# A minibinder against DNA-directed RNA polymerase subunit delta

The target was DNA-directed RNA polymerase subunit delta from Mycoplasmatota.

Target sequence: MKTMINLAKEILNNTKDLEFEEIFLYVKEHLYERWVKDLPKLSDEEEKNLLTKKRGELYKLLTVDSNFKRLNDGKWTTQVVDSIF

Starting binder: MSEKEKIEKAIKEVEKILKKYGQGSEEGLEALKKLFSKIANKFSEEEFLKFIKALGLKNPDISMKILEMANKIKDLYFNN

Structure prediction before any mutation:
């Protein structure tokens, strides 16, 4: 099963630098069914809150993980990092 | 590298940071966050859980804040 970090690496490795929202839409396309599969039908406000939470999780991943870099124009890219393993 | 060797190396890397910075400095906590991220990139969720357990057993005085950080990184990488 793919995770957010797998999908973010996948799109950035296959595409030139992207805006955060472009990465999120790719992640959402692949994970949305998983996020909602056990939930009752969401109101528009409930869906907005869910997506805001998931954007926050993705942003934290991109920020904490050294494989990602935010460029001066605000787009994101990947970078090679040293491995200790 | 075996699972055991990976976990032992990860613990030694944490211990280096703790020796250099102590447990409460902002620089040490930031270094630990980056290290936990690197570990999560290479470990499965099962391996990461074993690492957290072994870390606590080998370092019984480790602060709960550091163990909580490790668990937050685990959830961020594996539970989304």
């Amino acid at each position: 099963m793919k995770t957010m970090i797998n999908l973010a690496k996948e799109i950035l490795n296959n595409t030139k630098d992207l805006e955060f929202e472009e990465i999120f839409l790719y992640v959402k396309e692949h994970l949305y069914e998983r996020w909602v599969k056990d939930l009752p039908k969401l109101s528009d406000e409930e869906e907005k809150n869910l997506l805001t939470k998931k954007r926050g999780e993705l942003y934290k991943l991109l920020t904490v993980d050294s494989n990602f870099k935010r460029l001066n124009d605000g787009k994101w890219t990947t970078q090679v990092v040293d491995s200790i393993f | 590298m075996s699972e055991k060797e990976k976990i032992e190396k990860a613990i030694k890397e944490v211990e280096k940071i703790l020796k250099k910075y102590g447990q409460g400095s902002e620089e040490g906590l930031e270094a630990l966050k980056k290290l936990f991220s690197k570990i999560a990139n290479k470990f499965s969720e099962e391996e990461f859980l074993k690492f957290i357990k072994a870390l606590g057993l080998k370092n019984p005085d480790i602060s709960m804040k550091i163990l909580e950080m490790a668990n937050k990184i685990k959830d961020l990488y594996f539970n989304n």

All structures and outcomes here are model predictions, untested by experiment.

## Binder helices 2 and 4

The first design combined p.Leu35Arg, p.Phe43Tyr, p.Leu76Phe and p.Asn80Gln, and its predicted engagement with the target faded sharply. In the starting binder, Phe43 lay against target Phe85, Leu76 rested on target Glu57, Lys60 and Leu61, and Asn80 hydrogen-bonded to target Met4 and Trp35. Larger side chains may have crowded these sites, but no reliable complex emerged to show it.

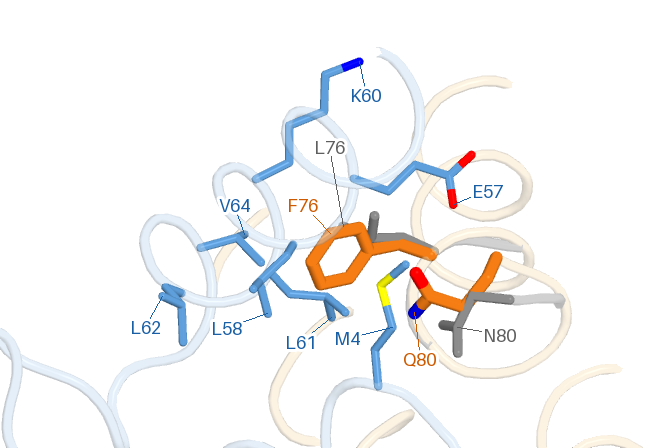
Binder p.Asn80Gln and p.Leu76Phe, overlaid on the earlier pose near target Met4, Glu57 and Leu61, with old side chains gray, new ones orange and target residues blue. Dashes in these pictures mark polar contacts in a single prediction; the discussion ignores those that don't recur across predictions.

Frankly, p.Lys33Asn, p.Leu35Lys, p.Ser37Arg and p.Phe43Met looked like a long step backward in the model. Binder Lys33 had leaned on target Val64, with Ser37 just grazing it. A bulky arginine may have fitted poorly there, though the placement was too uncertain to say.

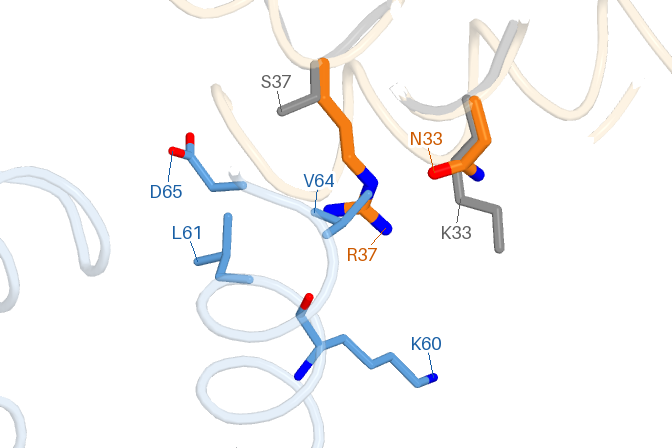
Binder p.Ser37Arg and p.Lys33Asn, overlaid on the earlier pose near target Val64 and Asp65.

With p.Lys9Tyr, p.Ile39Val, p.Lys42Asn and p.Tyr77Lys, the binder was expected to grip far more loosely than the incumbent, still the starting sequence. No dependable pose remained. Binder Tyr77 had covered target Ile5 and Leu61 while hydrogen-bonding to Asp65, a double role that a flexible lysine would probably fill poorly.

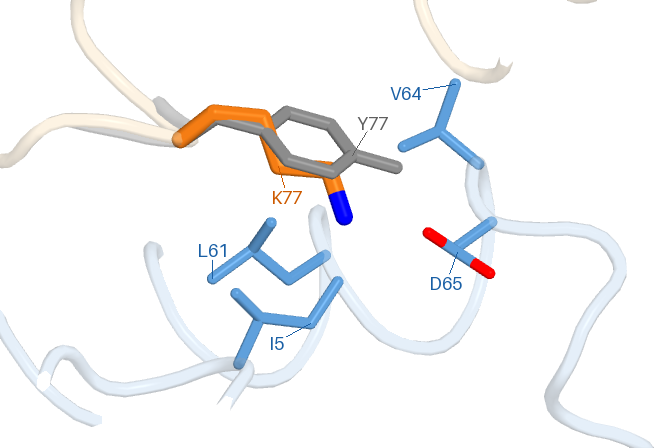
Binder p.Tyr77Lys, overlaid on the earlier pose beside target Ile5, Leu61 and Asp65.

For p.Lys6Arg, p.Gly24Leu, p.Lys33Ala and p.Lys38Gln, the computed verdict was an improved binder, and it became the incumbent. Binder Gln38 settled against target Ile84, whereas the lysine had made no lasting contact. Ala33 retreated from target Val64, Arg6 only brushed target Phe85, Leu24 stayed clear, and Phe43 lost its packing. The new glutamine contact may have helped, but it was not tested alone.

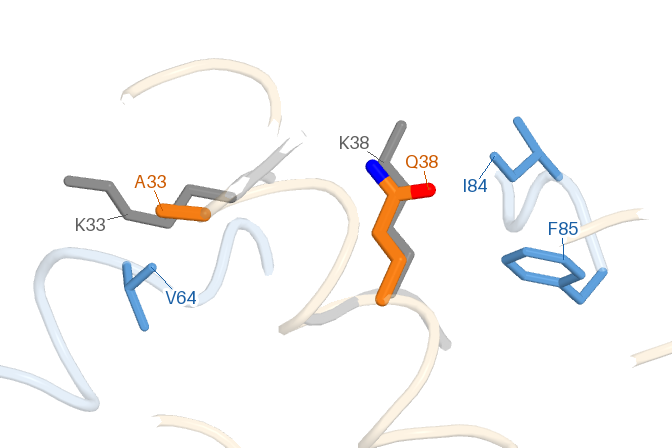
Binder p.Lys38Gln and p.Lys33Ala with target Val64, Ile84 and Phe85.

## Binder positions 9 and 80

After p.Lys9Asp, p.Ala10Met, p.Asn41Asp and p.Asn80Met, predicted engagement dropped steeply, leaving no trustworthy pose. Binder Lys9 had hydrogen-bonded to the target Ile84 backbone, and Asn41 to target Lys9 and Asp65. Aspartate cannot ordinarily donate such bonds, and at position 41 it could have repelled target Asp65.

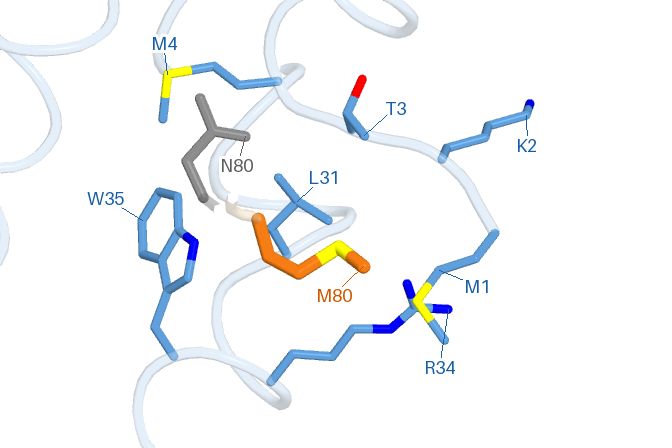
Binder p.Asn80Met near target Met4, Leu31 and Trp35.

The design with p.Lys9Trp, p.Lys34Glu and p.Asn80Leu honestly looked like a major setback in the prediction. It could not be placed reliably. Leucine lacks the amide that binder Asn80 offered the target Met4 backbone, and tryptophan lacks lysine's flexible reach, so either could have contributed.

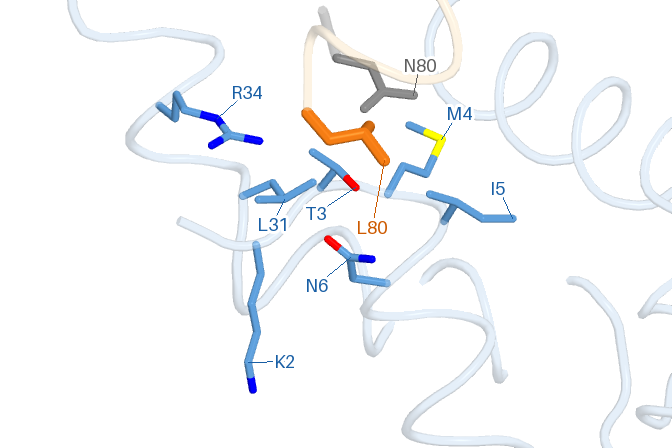
Binder p.Asn80Leu, overlaid on the earlier pose near target Thr3, Met4 and Leu31.

## The target's C-terminal tail and the helix around Val64

Once p.Ser37Ala, p.Lys42Glu and p.Leu49Glu were made, the modelled grip was tighter than the incumbent's, and all three were carried forward. Binder Lys42 had simply rested on target Phe85. Glu42 kept that contact and hydrogen-bonded to target Ser83 and the Ile84 and Phe85 backbone, as suits a carboxylate facing hydroxyl and amide donors. Binder Ala37 stayed against target Val64, Phe43 returned to target Phe85, Glu13 left target Ile84, and Glu49 made no stable contact. The new bonds were the likeliest explanation, though not an isolated one.

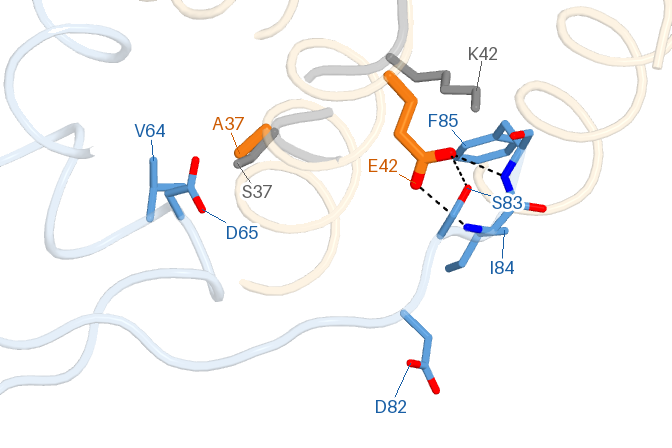
Binder p.Lys42Glu and p.Ser37Ala with target Val64, Ser83, Ile84 and Phe85.

The predicted verdict on p.Met1Phe, p.Glu42Asp and p.Tyr77Met was an impaired binder. Binder Asp42 still bonded to target Ser83 but not to the tail's backbone, presumably being too short. Met77 kept the packing on target Ile5 and Leu61 but, without a hydroxyl, lost target Asp65. Binder Asn80 also rearranged its bonds.

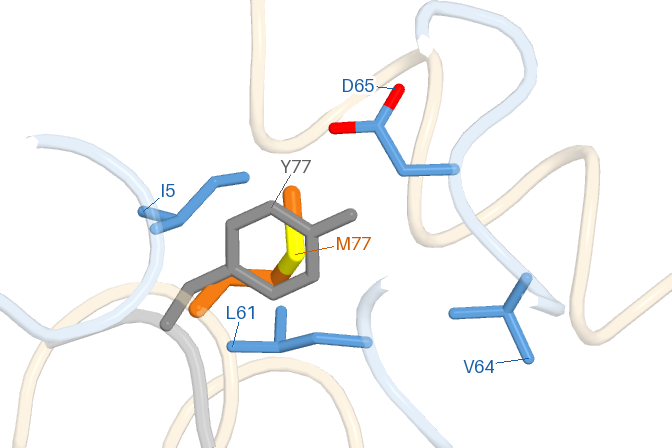
Binder p.Tyr77Met beside target Ile5, Leu61 and Asp65.

With p.Lys34Pro, p.Glu42Lys and p.Phe78Ile, computed engagement fell a long way. Binder Lys42 retained only its packing on target Phe85, and Asn41 lost its bonds to target Lys9 and Asp65. Proline may also have distorted helix 2. A new bond from binder Gln38 to the target Ile84 backbone apparently did not compensate.

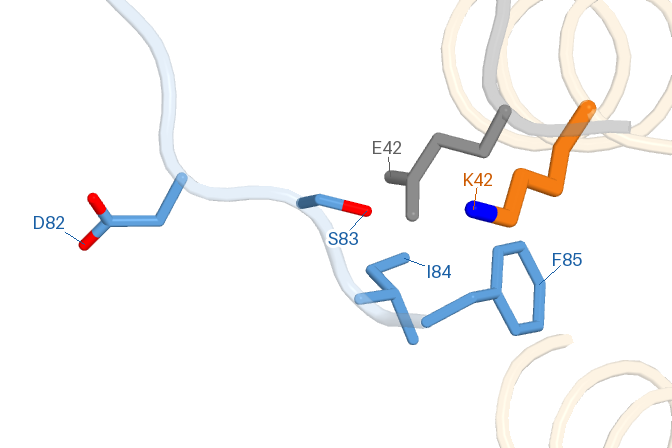
Binder p.Glu42Lys beside target Ser83, Ile84 and Phe85.

In the model, p.Arg6Lys, p.Leu24Gly, p.Gln38Leu and p.Asn71Tyr looked like a wash, so the incumbent stayed. Binder Lys6 lay on target Phe85 as arginine had, while Leu38 left target Ile84 and merely skimmed Val81. Binder Lys9 and Glu42 both lost their bonds to the target Ile84 backbone. The contacts did not explain why this cost nothing apparent.

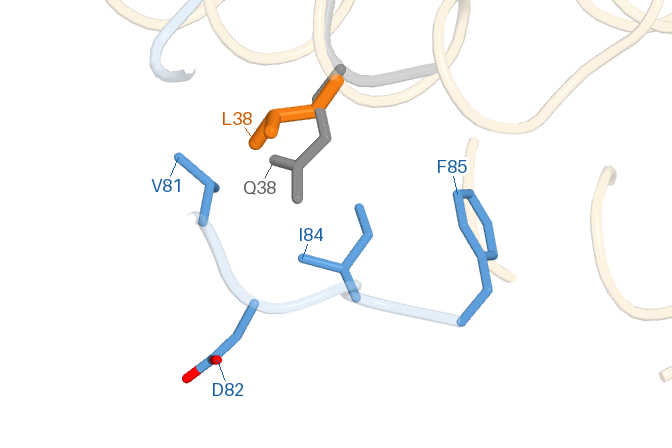
Binder p.Gln38Leu near target Val81, Ile84 and Phe85.

Given p.Met1Ala, p.Arg6Ser and p.Tyr77Glu, the binder was predicted to hold much more loosely than the incumbent, with no credible pose. Serine probably could not reach target Phe85 as binder Arg6 had. Glu77 would have put a negative charge beside target Asp65 and the hydrophobic Ile5 and Leu61.

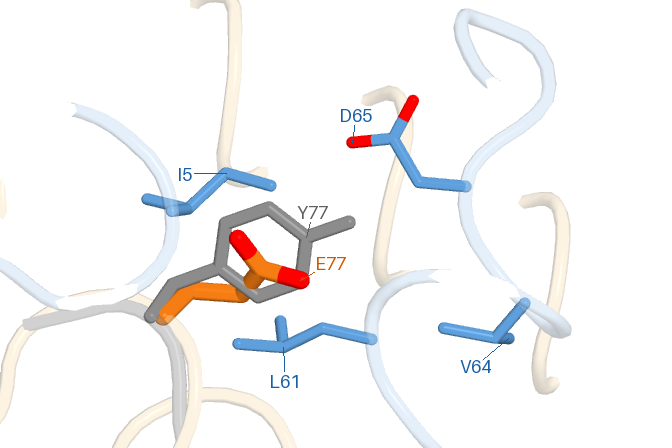
Binder p.Tyr77Glu, overlaid on the earlier pose beside target Ile5, Leu61 and Asp65.

On p.Lys34Met, p.Ile39Val, p.Glu42Lys and p.Leu76Ile, the model's verdict was a severely impaired binder. Binder Val39 and Ile76 kept their predecessors' partners, Met34 gained packing on target Val64, and Asn80 shifted its bonds. Lys42 touched target Ser83 and Phe85 without hydrogen-bonding, suggesting that packing could not replace the glutamate's bonds.

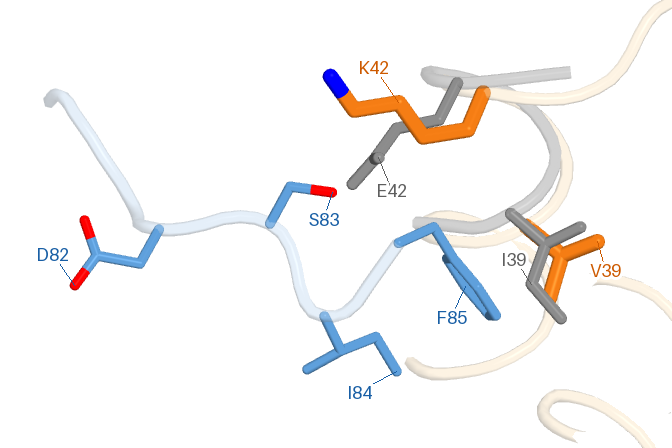
Binder p.Glu42Lys and p.Ile39Val beside target Ser83, Ile84 and Phe85.

Predicted engagement weakened greatly with p.Arg6Tyr, p.Leu35Met, p.Glu42Gln and p.Phe78Leu. Binder Gln42 had glutamate's length and bonded to target Ser83, yet missed the backbone, hinting that the carboxylate itself mattered. Binder Asn41 also lost its bonds and Tyr6 drew back from target Phe85, although Met35 gained packing on target Ile84.

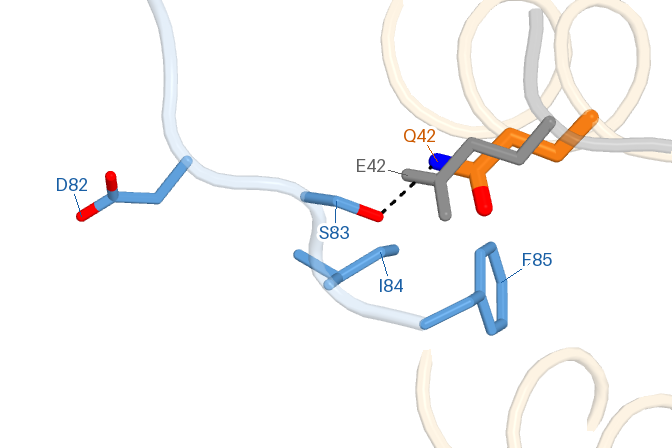
Binder p.Glu42Gln beside target Ser83, Ile84 and Phe85.

The set p.Lys16Glu, p.Ala33Lys, p.Glu42Lys and p.Asn71Phe looked, as modelled, like a big step backward. Binder positions 16 and 71 had made no lasting target contact. Suspicion therefore fell mainly on losing Glu42, though the complex was too uncertain to inspect.

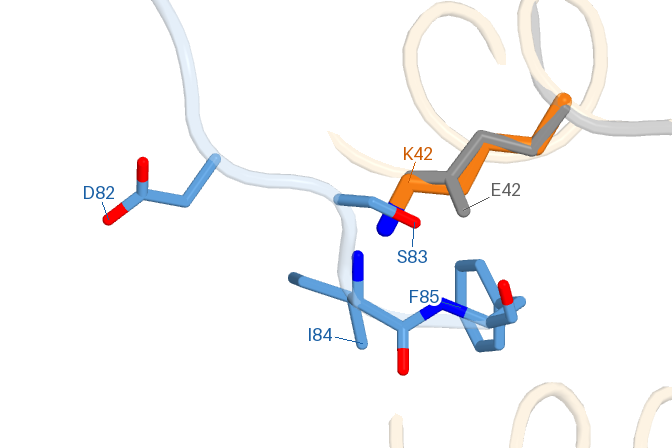
Binder p.Glu42Lys, overlaid on the earlier pose beside target Ser83, Ile84 and Phe85.

Once p.Leu35Gln, p.Ile39Met, p.Glu42Met and p.Phe78Gln were in, the expected grip was far looser than the incumbent's, and no convincing pose was found. Methionine at binder position 42 could not reproduce the hydrogen bonds to the tail, and replacing Ile39 may have disturbed the packing on target Phe85.

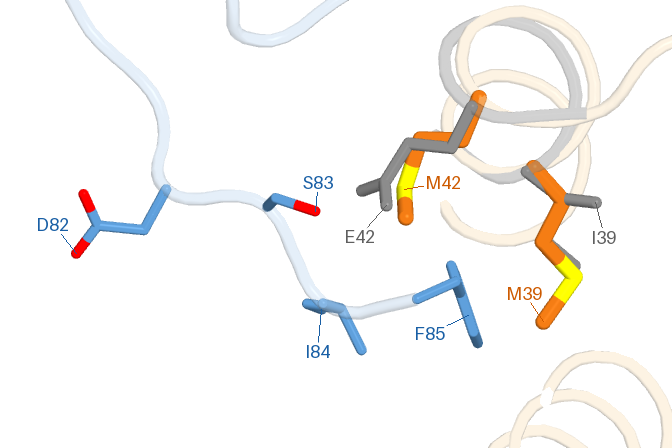
Binder p.Glu42Met and p.Ile39Met, overlaid on the earlier pose near target Ser83 and Phe85.

For p.Arg6Phe, p.Glu13Asn, p.Ala37Met and p.Phe43Met, the computed verdict was a much poorer binder. Binder Met37 spread beyond target Val64 onto Leu61 and Asp65, while Asn41 lost its bond to that aspartate, perhaps through crowding. Binder Met43 only grazed target Phe85, and Lys9 lost its bond to target Ile84.

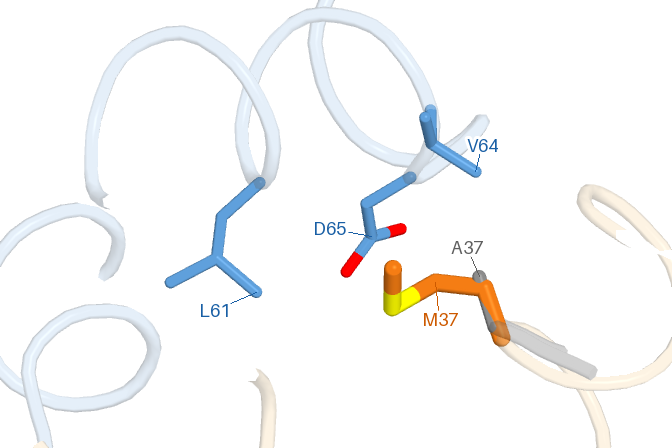
Binder p.Ala37Met against target Leu61, Val64 and Asp65.

With p.Met1Ala, p.Leu35Glu and p.Leu76Ile, modelled engagement faded drastically and the pose became unreliable. Binder Met1 and Leu35 had only brushed target Phe85, and Ile76 had kept leucine's contacts in an earlier design, so the contacts offered little explanation. A charge at position 35 may have upset the binder's own packing.

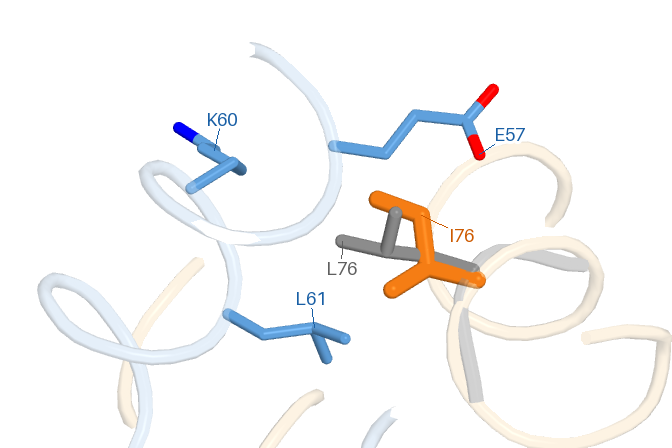
Binder p.Leu76Ile, overlaid on the earlier pose near target Glu57, Lys60 and Leu61.

## The whole interface

The best design was the seventh, carrying p.Lys6Arg, p.Gly24Leu, p.Lys33Ala, p.Ser37Ala, p.Lys38Gln, p.Lys42Glu and p.Leu49Glu. It was predicted to bind far better than the start, with a confidently modelled interface.

Final binder: MSEKERIEKAIKEVEKILKKYGQLSEEGLEALAKLFAQIANEFSEEEFEKFIKALGLKNPDISMKILEMANKIKDLYFNN

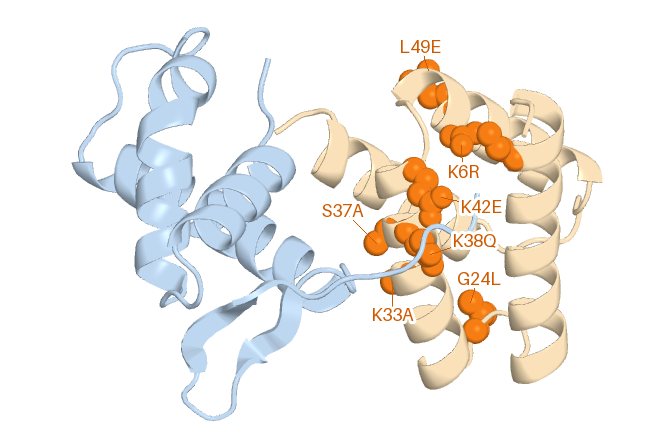
The final complex, with the target pale blue, the binder pale orange and side chains differing from the start as orange spheres.

Because replacements always came in groups, preferences at single positions remain inferences. At the target's tail, the predictions favored binder Glu42, whose carboxylate reached both Ser83 and the backbone, with Lys9 bonding to Ile84. Binder Ala10, Ile39, Phe43 and a long basic residue at position 6 packed around target Phe85.

Along the target's helices, they favored a small binder residue at 37 against Val64, a neutral Asn41 bridging target Lys9 and Asp65, and Leu76 over Glu57, Lys60 and Leu61. Binder Tyr77 supplied both a ring for target Ile5 and Leu61 and a hydroxyl for Asp65, while Asn80 offered an amide to target Met4.

The predictions argued against shortening, neutralizing or reversing the charge of binder Glu42, adding bulk at 37, putting charge at 35 or 77, and exchanging the hydrogen-bonding side chains at 9, 41 and 80.